# Designing a minibinder against a DUF1289 domain-containing protein

The target was a DUF1289 domain-containing protein from *Halomonas kenyensis*.

Target sequence: MCSRIASPCVGLCSTTLGDPVCRGCQRTDEEITAWPGLSVRQRENRMAELDSLRVRVAGRFLRVVDEARLEEQMRRHRIRYRADQPALSRAVELLRVGRDRIREIGHYGLEPAAGAAGYSAAELHARMSEQLLEEASARRCNLHRDLSSSGCSRS

Starting binder sequence: QKYPVVEIKVYFKDGYPHLEVNKKEFKKLSKKQKELFKKKLFKFHAELYKKYGTNGDSKYFKKKGGYITVLMLVSDKGVKLYKILN

Computed backbone of the complex, before any changes:
């Protein structure tokens, strides 16, 4: 199984529309521009960071109770995922694509987390999207601080 | 009053829909209109995936050389599909 994944792009990049981070893939504008020039290891490190962000946010709303069921349903619906992608990170993409069609998240091996019971898939995705944007924006700020050896702090 | 129209090129790559927005037209939108447009784009992206990706490949896109052009009308109340150009 050779890696053929060139980027996490989902086909719509909001950074080309002025967003500092992409609402679809959570990458920063700078990461998207630089991506073709990154080494395999650099891409893997960035993918791991994005997965960690997605797991953290999605875990506030969802629990994965059946990973095999989630994978089966994502394959059935032709929803793309990486073999090394954590289940909660996969669930972010599932809800993004299927939020208006999914009637019962349990069919996909998911349960709502505490405090998220009773929300529709669309409501879960909307709330997750807000927090994904917040977390991706915070990550962008941290990456800028890490790139600046002079401590470019404006807060 | 004349409402802005924004052109979008739509094609599929590796089973996923790709949306390419005319940046000049997008930049003319107000801050509020830009936000409404981006929200509509992500909804539209999911609708394309549902219609063409999850239920099979789109023969329509293959016959058209792989893409279509969509015009979206941006009003004060929202964004809607205005016209599809072949």
């Amino acid at each position: 199984m050779c890696s053929r994944i060139a980027s996490p792009c989902v086909g719509l990049c909001s950074t080309t529309l002025g967003d500092p981070v992409c609402r679809g893939c959570q990458r920063t504008d700078e990461e998207i521009t630089a991506w073709p020039g990154l080494s395999v290891r650099q891409r893997e490190n960035r993918m791991a960071e994005l997965d960690s962000l997605r797991v953290r946010v999605a875990g506030r709303f969802l629990r994965v109770v059946d990973e095999a069921r989630l994978e089966e349903q994502m394959r059935r619906h032709r929803i793309r995922y990486r073999a090394d992608q954590p289940a909660l990170s996969r669930a972010v993409e599932l809800l993004r694509v299927g939020r208006d069609r999914i009637r019962e998240i349990g069919h996909y091996g998911l349960e709502p987390a505490a405090g998220a019971a009773g929300y529709s898939a669309a409501e879960l995705h909307a709330r997750m999207s807000e927090q994904l944007l917040e977390e991706a924006s915070a990550r962008r700020c941290n990456l800028h601080r890490d790139l600046s050896s002079s401590g470019c702090s404006r807060s | 009053q004349k409402y802005p129209v924004v052109e979008i090129k739509v094609y599929f790559k590796d089973g996923y829909p790709h949306l390419e927005v005319n940046k000049k037209e997008f930049k003319k939108l107000s801050k509020k209109q830009k936000e409404l447009f981006k929200k509509k784009l992500f909804k539209f992206h999911a609708e394309l995936y549902k219609k063409y990706g999850t239920n099979g490949d789109s023969k329509y896109f293959k016959k058209k050389g792989g893409y279509i052009t969509v015009l979206m009308l941006v009003s004060d109340k929202g964004v809607k599909l205005y016209k599809i150009l072949n």

Nothing here was measured: every structure and every effect on binding is a computed prediction.

## The binder's first two helices

The first variant combined K23F and E35K. The binder's Lys23 had grazed the target's Thr16, and its Glu35 had formed a salt bridge with the target's Arg23. The pair yielded a binder predicted to grip far less firmly than the starting design, with no reliable pose. Lysine facing arginine could turn attraction into repulsion, although neither change was tested alone.

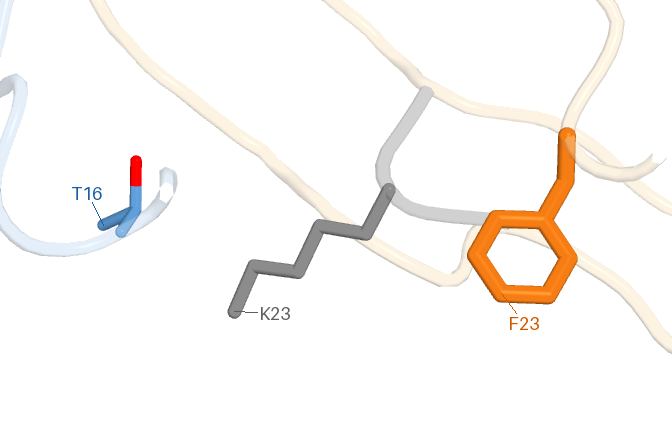
K23F overlaid on the earlier pose near the target's Thr16, with the old side chain gray, the new one orange and target residues blue. In every panel, a dashed line is a polar contact in that particular model; the discussion ignores those that don't recur across predictions.

Next came F42K and H45M. The binder's Phe42 had rested against the target's Leu12, Ser14, Arg23 and Gly24, while His45 had hydrogen-bonded to the target's Val10 backbone and Arg96. Introducing both sharply lowered predicted affinity and left the binder's placement uncertain. Methionine cannot reproduce those hydrogen bonds, and lysine may have been unwelcome near arginines.

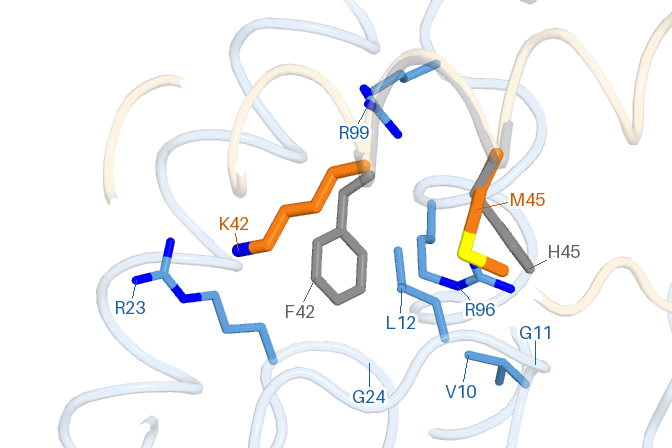
F42K and H45M overlaid on the earlier pose, with the target's Val10, Leu12, Arg23 and Arg96.

H45Q changed only the histidine, which had also leaned on the target's Val10 and Leu12. This variant's predicted grip was tighter, and it became the best design so far. Gln45 kept both hydrogen bonds, and the binder's Thr54 gained one to the target's Arg78 backbone. Glutamine's flexible amide, which both donates and accepts hydrogen bonds, probably suited a site between a backbone group and an arginine.

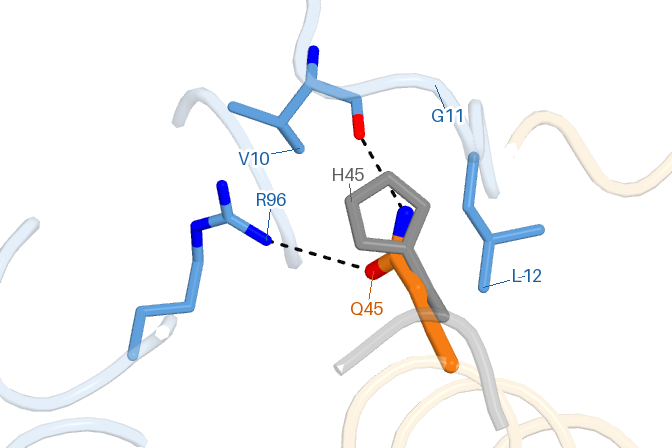
H45Q with the target's Val10, Gly11, Leu12 and Arg96.

F42E and T54P replaced the ring beside the target's Leu12 and the loop threonine bonded to its Arg78. They yielded a binder expected to grip about as firmly as the best design so far, and were not kept. Glu42 touched only Leu12, while Pro54 lay against Arg78 and the binder's Tyr49 took up a hydrogen bond to that residue's backbone. Gains and losses may have cancelled.

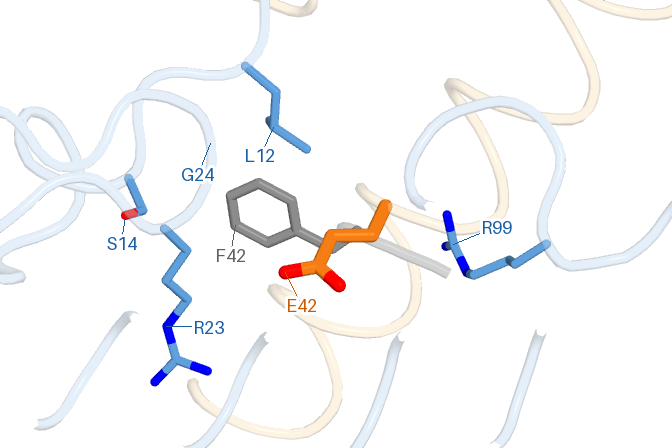
F42E with the target's Leu12, Ser14, Arg23, Gly24 and Arg99.

## Around the target's Val10, Leu12 and Arg96

Y16F was paired with K23S. The binder's Tyr16 had contacted the target's Val10 and Arg80 and hydrogen-bonded to its Glu93, while Lys23 had only brushed the target's Thr16. Introducing them greatly reduced computed affinity, and no dependable pose emerged. Losing the tyrosine hydroxyl may have mattered, but the serine could also have been responsible.

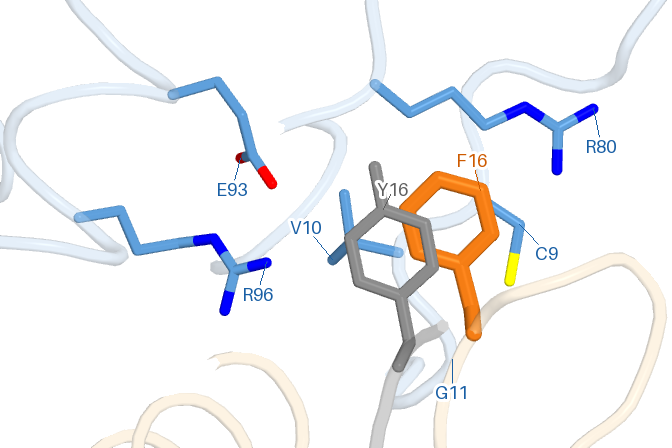
Y16F with the target's Val10, Arg80, Glu93 and Arg96.

A46D put a carboxylate where the binder's alanine had scarcely reached the target's Arg99 and Asp100. The variant's modelled grip was looser. Asp46 formed a salt bridge with Arg99, but the binder's Leu19 and Lys38 lost packing against the target's Leu12 and Arg23, respectively. The bridge apparently did not repay those losses or the cost of bringing an acid near Asp100.

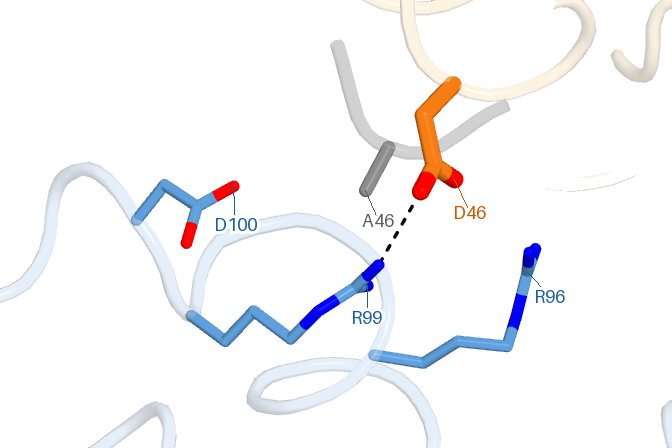
A46D with the target's Arg96, Arg99 and Asp100.

Y16T and F42K removed the binder's aromatic rings at the target's Val10 and Arg80 and at its Leu12 and Arg23. The resulting binder was predicted to hold far less firmly and could not be placed with confidence. Each position had now featured in another large drop, but always with a second change, so the blame could not be divided.

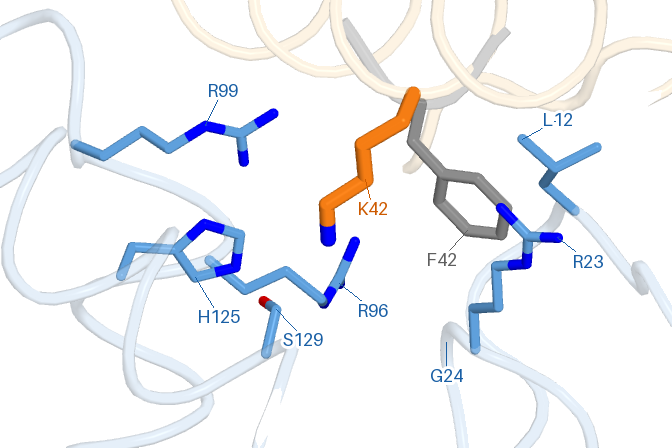
F42K overlaid on the earlier pose, with the target's Leu12, Arg23, Arg96 and Arg99.

F42I, made alone, exchanged the ring over the target's Leu12, Ser14, Arg23 and Gly24 for a branched hydrocarbon. It lowered predicted affinity steeply, leaving no trustworthy pose. Since glutamate had been tolerated alongside T54P, loss of the ring seemed an incomplete explanation. Isoleucine's branch close to the backbone may have fitted this helical site poorly.

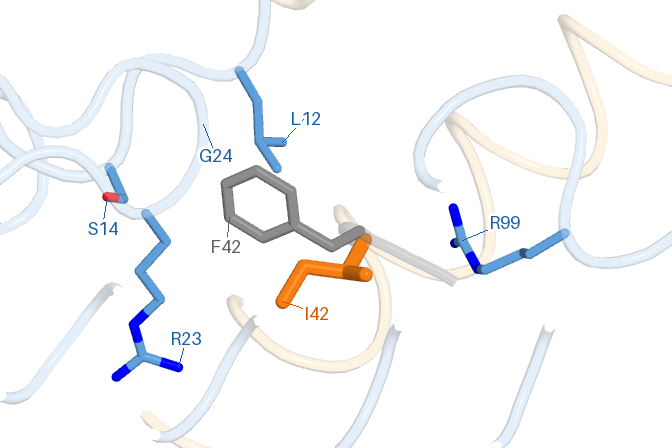
F42I with the target's Leu12, Ser14, Arg23, Gly24 and Arg99.

F42M replaced the same ring, together with Y49D at a binder tyrosine that had hydrogen-bonded to the target's Arg96 and covered its Val97. This variant's computed grip was looser. Met42 retained only the target's Leu12, and Asp49 hardly reached Arg96. Reduced coverage at either position could have accounted for the decline.

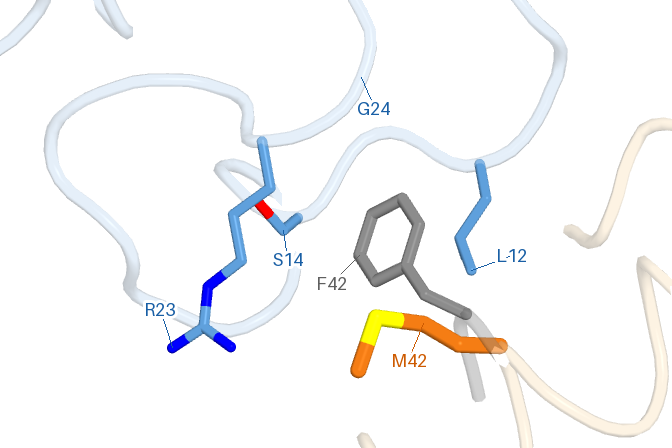
F42M with the target's Leu12, Ser14, Arg23 and Gly24.

## The Leu17 patch and the length of the second helix

K38W replaced a binder lysine that had lain along the target's Leu17, Asp19 and Arg23 and formed a salt bridge with Asp19. It yielded a binder predicted to grip less firmly. Trp38 spread across the target's Leu12, Ser14, Leu17 and Arg23, but the salt bridge vanished, as did the binder's Thr54 hydrogen bond. Broader packing seemed a poor trade for these polar links.

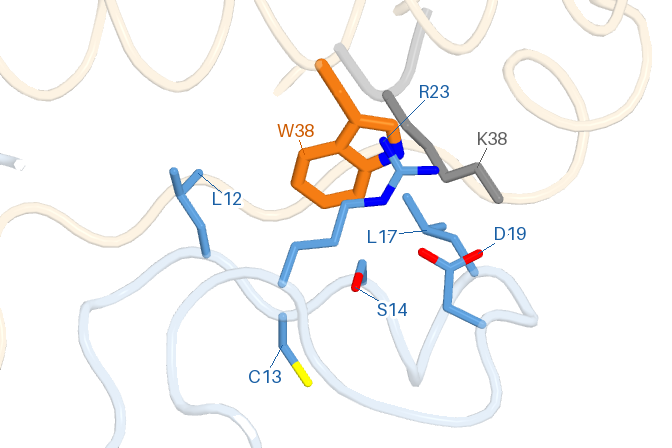
K38W with the target's Leu12, Ser14, Leu17, Asp19 and Arg23.

V21W enlarged a binder strand residue that had sat against the target's Leu17. Introducing it cut expected affinity drastically, and the model found no convincing arrangement. A site that accommodated valine probably lacked room for an indole ring.

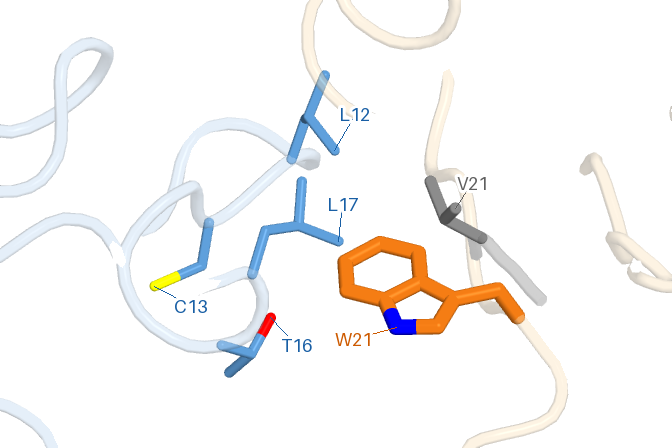
V21W with the target's Leu12, Cys13, Thr16 and Leu17.

E35Q and Y49L altered the binder's salt bridge to the target's Arg23 and its tyrosine at the target's Arg96 and Val97. The variant's predicted hold was weaker. Gln35 made no lasting contact, and Leu49 kept Val97 but lost the hydrogen bond to Arg96. Both changes removed a polar interaction, so either could have contributed.

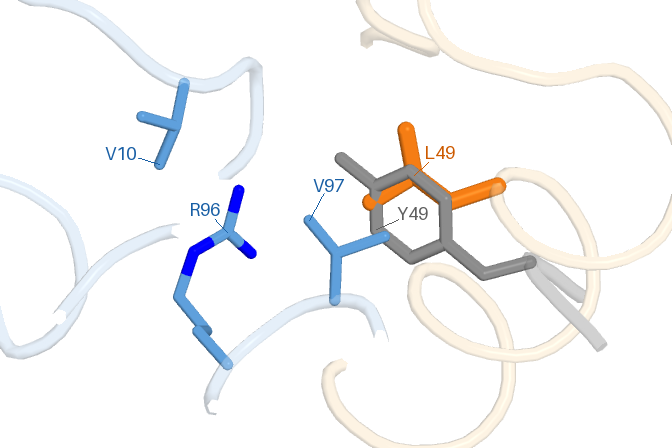
Y49L with the target's Val10, Arg96 and Val97.

Q45N shortened, by one methylene, the binder side chain linking the target's Val10 backbone and Arg96. It gave a binder computed to grip less firmly. Asn45 still bonded to Val10 and touched the target's Leu12, but no longer engaged Arg96, and the binder's Thr54 hydrogen bond disappeared. Histidine and glutamine had both spanned the gap, which suggested that reach mattered as well as polarity.

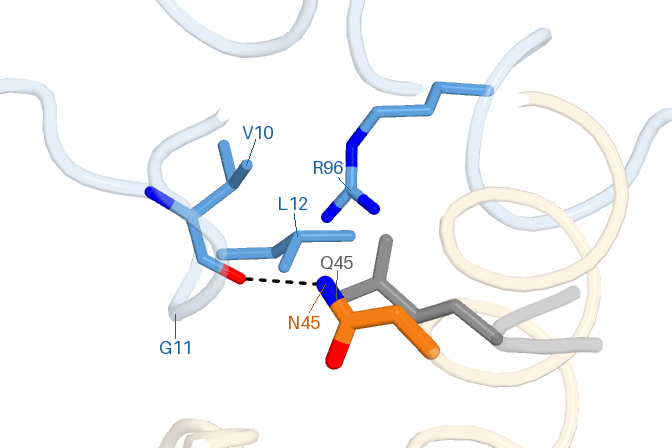
Q45N with the target's Val10, Gly11, Leu12 and Arg96.

F42E returned, this time with K50L. The binder's Phe42 had covered the target's Leu12 and Arg23 region, and Lys50 had lain against the target's Arg101. Introducing the pair raised predicted affinity, making this the best design so far.

Glu42 touched Leu12, and Leu50 settled on the target's Val97. The binder's Gln45 also gained contact with Leu12, although its Tyr16 and Thr54 lost their hydrogen bonds. Trading positive charge near Arg101 for nonpolar packing plausibly helped, as might an acid near the target's arginines, but neither change was isolated.

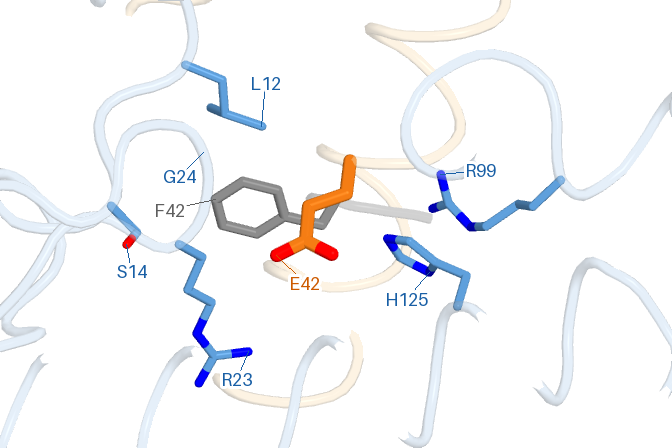
F42E with the target's Leu12, Ser14, Arg23, Gly24 and Arg99.

## The binder's strands and loop

L19M and L41V changed binder residues that both touched the target's Leu12, with Leu19 also pairing backbone to backbone with the target's Gly11. The variant's modelled grip was essentially unchanged, and it was not adopted. Met19 preserved the backbone bond but lost Leu12, which Val41 only skimmed. Some side-chain packing here was apparently dispensable while the backbone pairing remained.

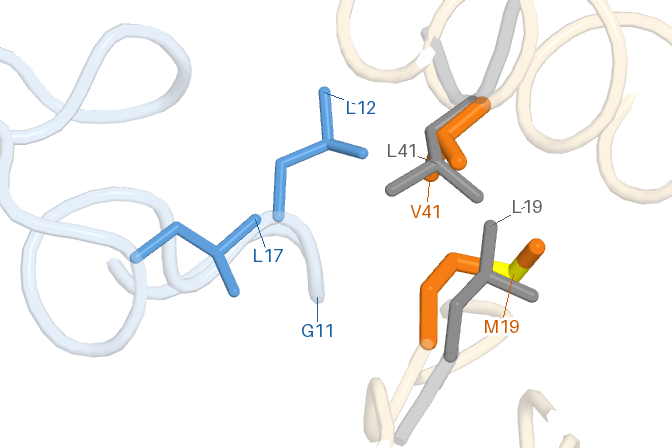
L19M and L41V with the target's Gly11, Leu12 and Leu17.

Y82K changed a residue in the binder's fourth strand that had made no persistent contact with the target. It yielded a binder expected to grip about as firmly, and was set aside. Lys82 also stayed clear of the target, which probably explained the indifference.

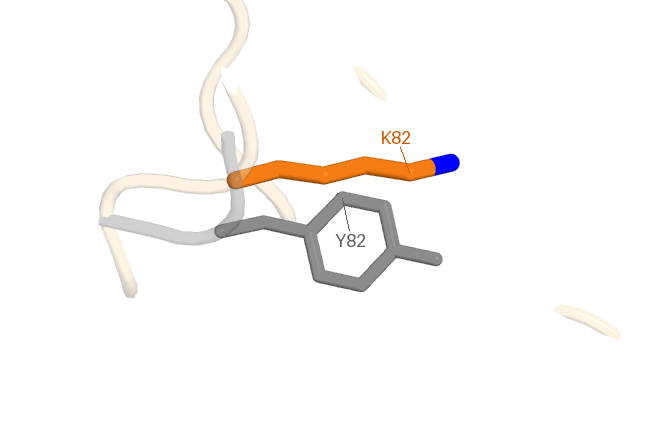
Y82K, with no target residue near enough to be drawn.

T54P was then tried alone, at a binder threonine that by now had no stable contact with the target. Introducing it raised computed affinity, and the variant became the best design so far. Pro54 nestled against the target's Arg78 and Arg80. Arginine's long stem offers packing surface, and proline may also have stiffened the loop. Unlike in its earlier pairing with F42E, it had no hydrogen bond to displace.

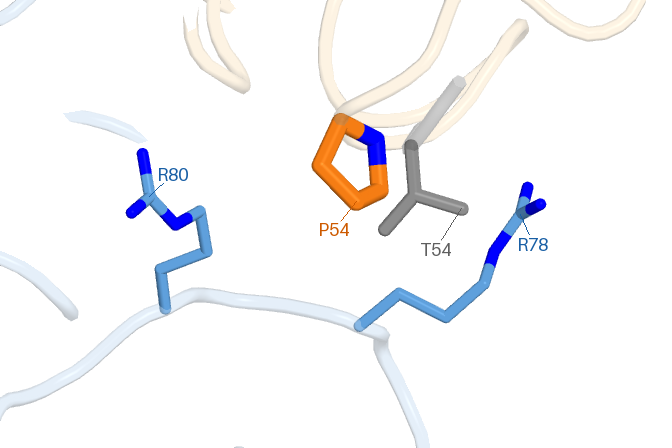
T54P with the target's Arg78 and Arg80.

P17L replaced a binder proline that had lightly touched the target's Val10 and Gly11. This variant's predicted grip was far looser, so it was discarded. The new leucine touched the same residues just as lightly, and the contacts did not explain so large a drop. Proline may have shaped the strand between the binder's Tyr16 and Leu19.

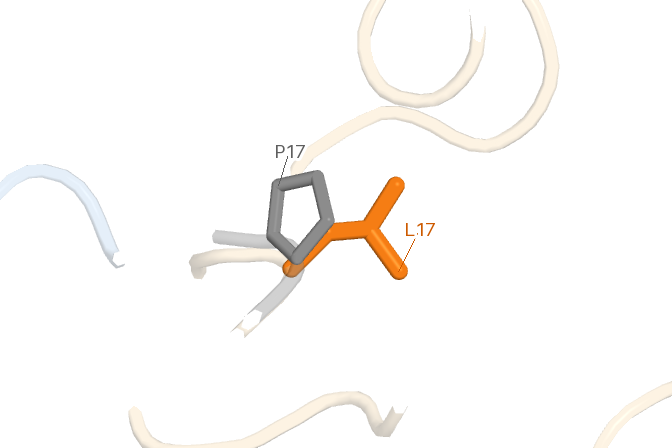
P17L, with no target residue close enough to appear.

## The whole interface

The best design overall carried H45Q, F42E, K50L and T54P, and was predicted to bind far better than the starting design, in a confidently modelled pose.

Final binder sequence: QKYPVVEIKVYFKDGYPHLEVNKKEFKKLSKKQKELFKKKLEKFQAELYLKYGPNGDSKYFKKKGGYITVLMLVSDKGVKLYKILN

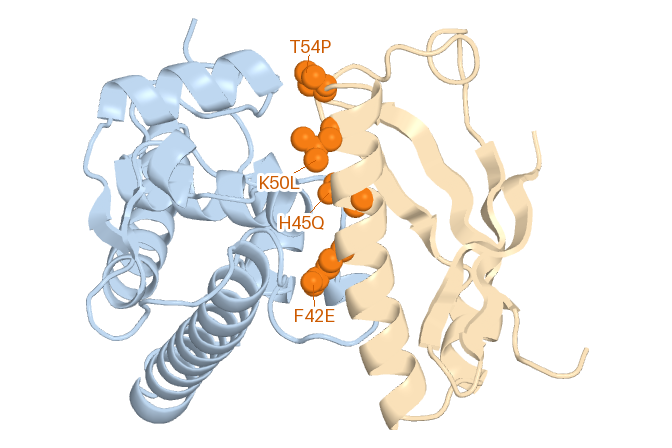
The final complex, with the target pale blue, the binder pale orange and the side chains that differ from the start as orange spheres.

The predictions favored a binder whose second strand paired with the target's Gly11 through position 19, with Tyr16 and Pro17 retained and a compact valine at 21 against the target's Leu17. Along the binder's second helix, they favored glutamine at 45 to span the target's Val10 backbone and Arg96, and lysine at 38 for its Asp19. Paired changes gave weaker support for glutamate at 35 facing the target's Arg23, glutamate at 42 beside its Leu12, and tyrosine at 49 and leucine at 50 over its Val97. In the binder's loop, proline at 54 suited the target's Arg78 and Arg80.

In the binder, the predictions argued against tryptophan at 21 or 38, isoleucine at 42, asparagine at 45, aspartate at 46 and leucine at 17. Lysine at 35 or 42 was also suspect, though tested only alongside other changes.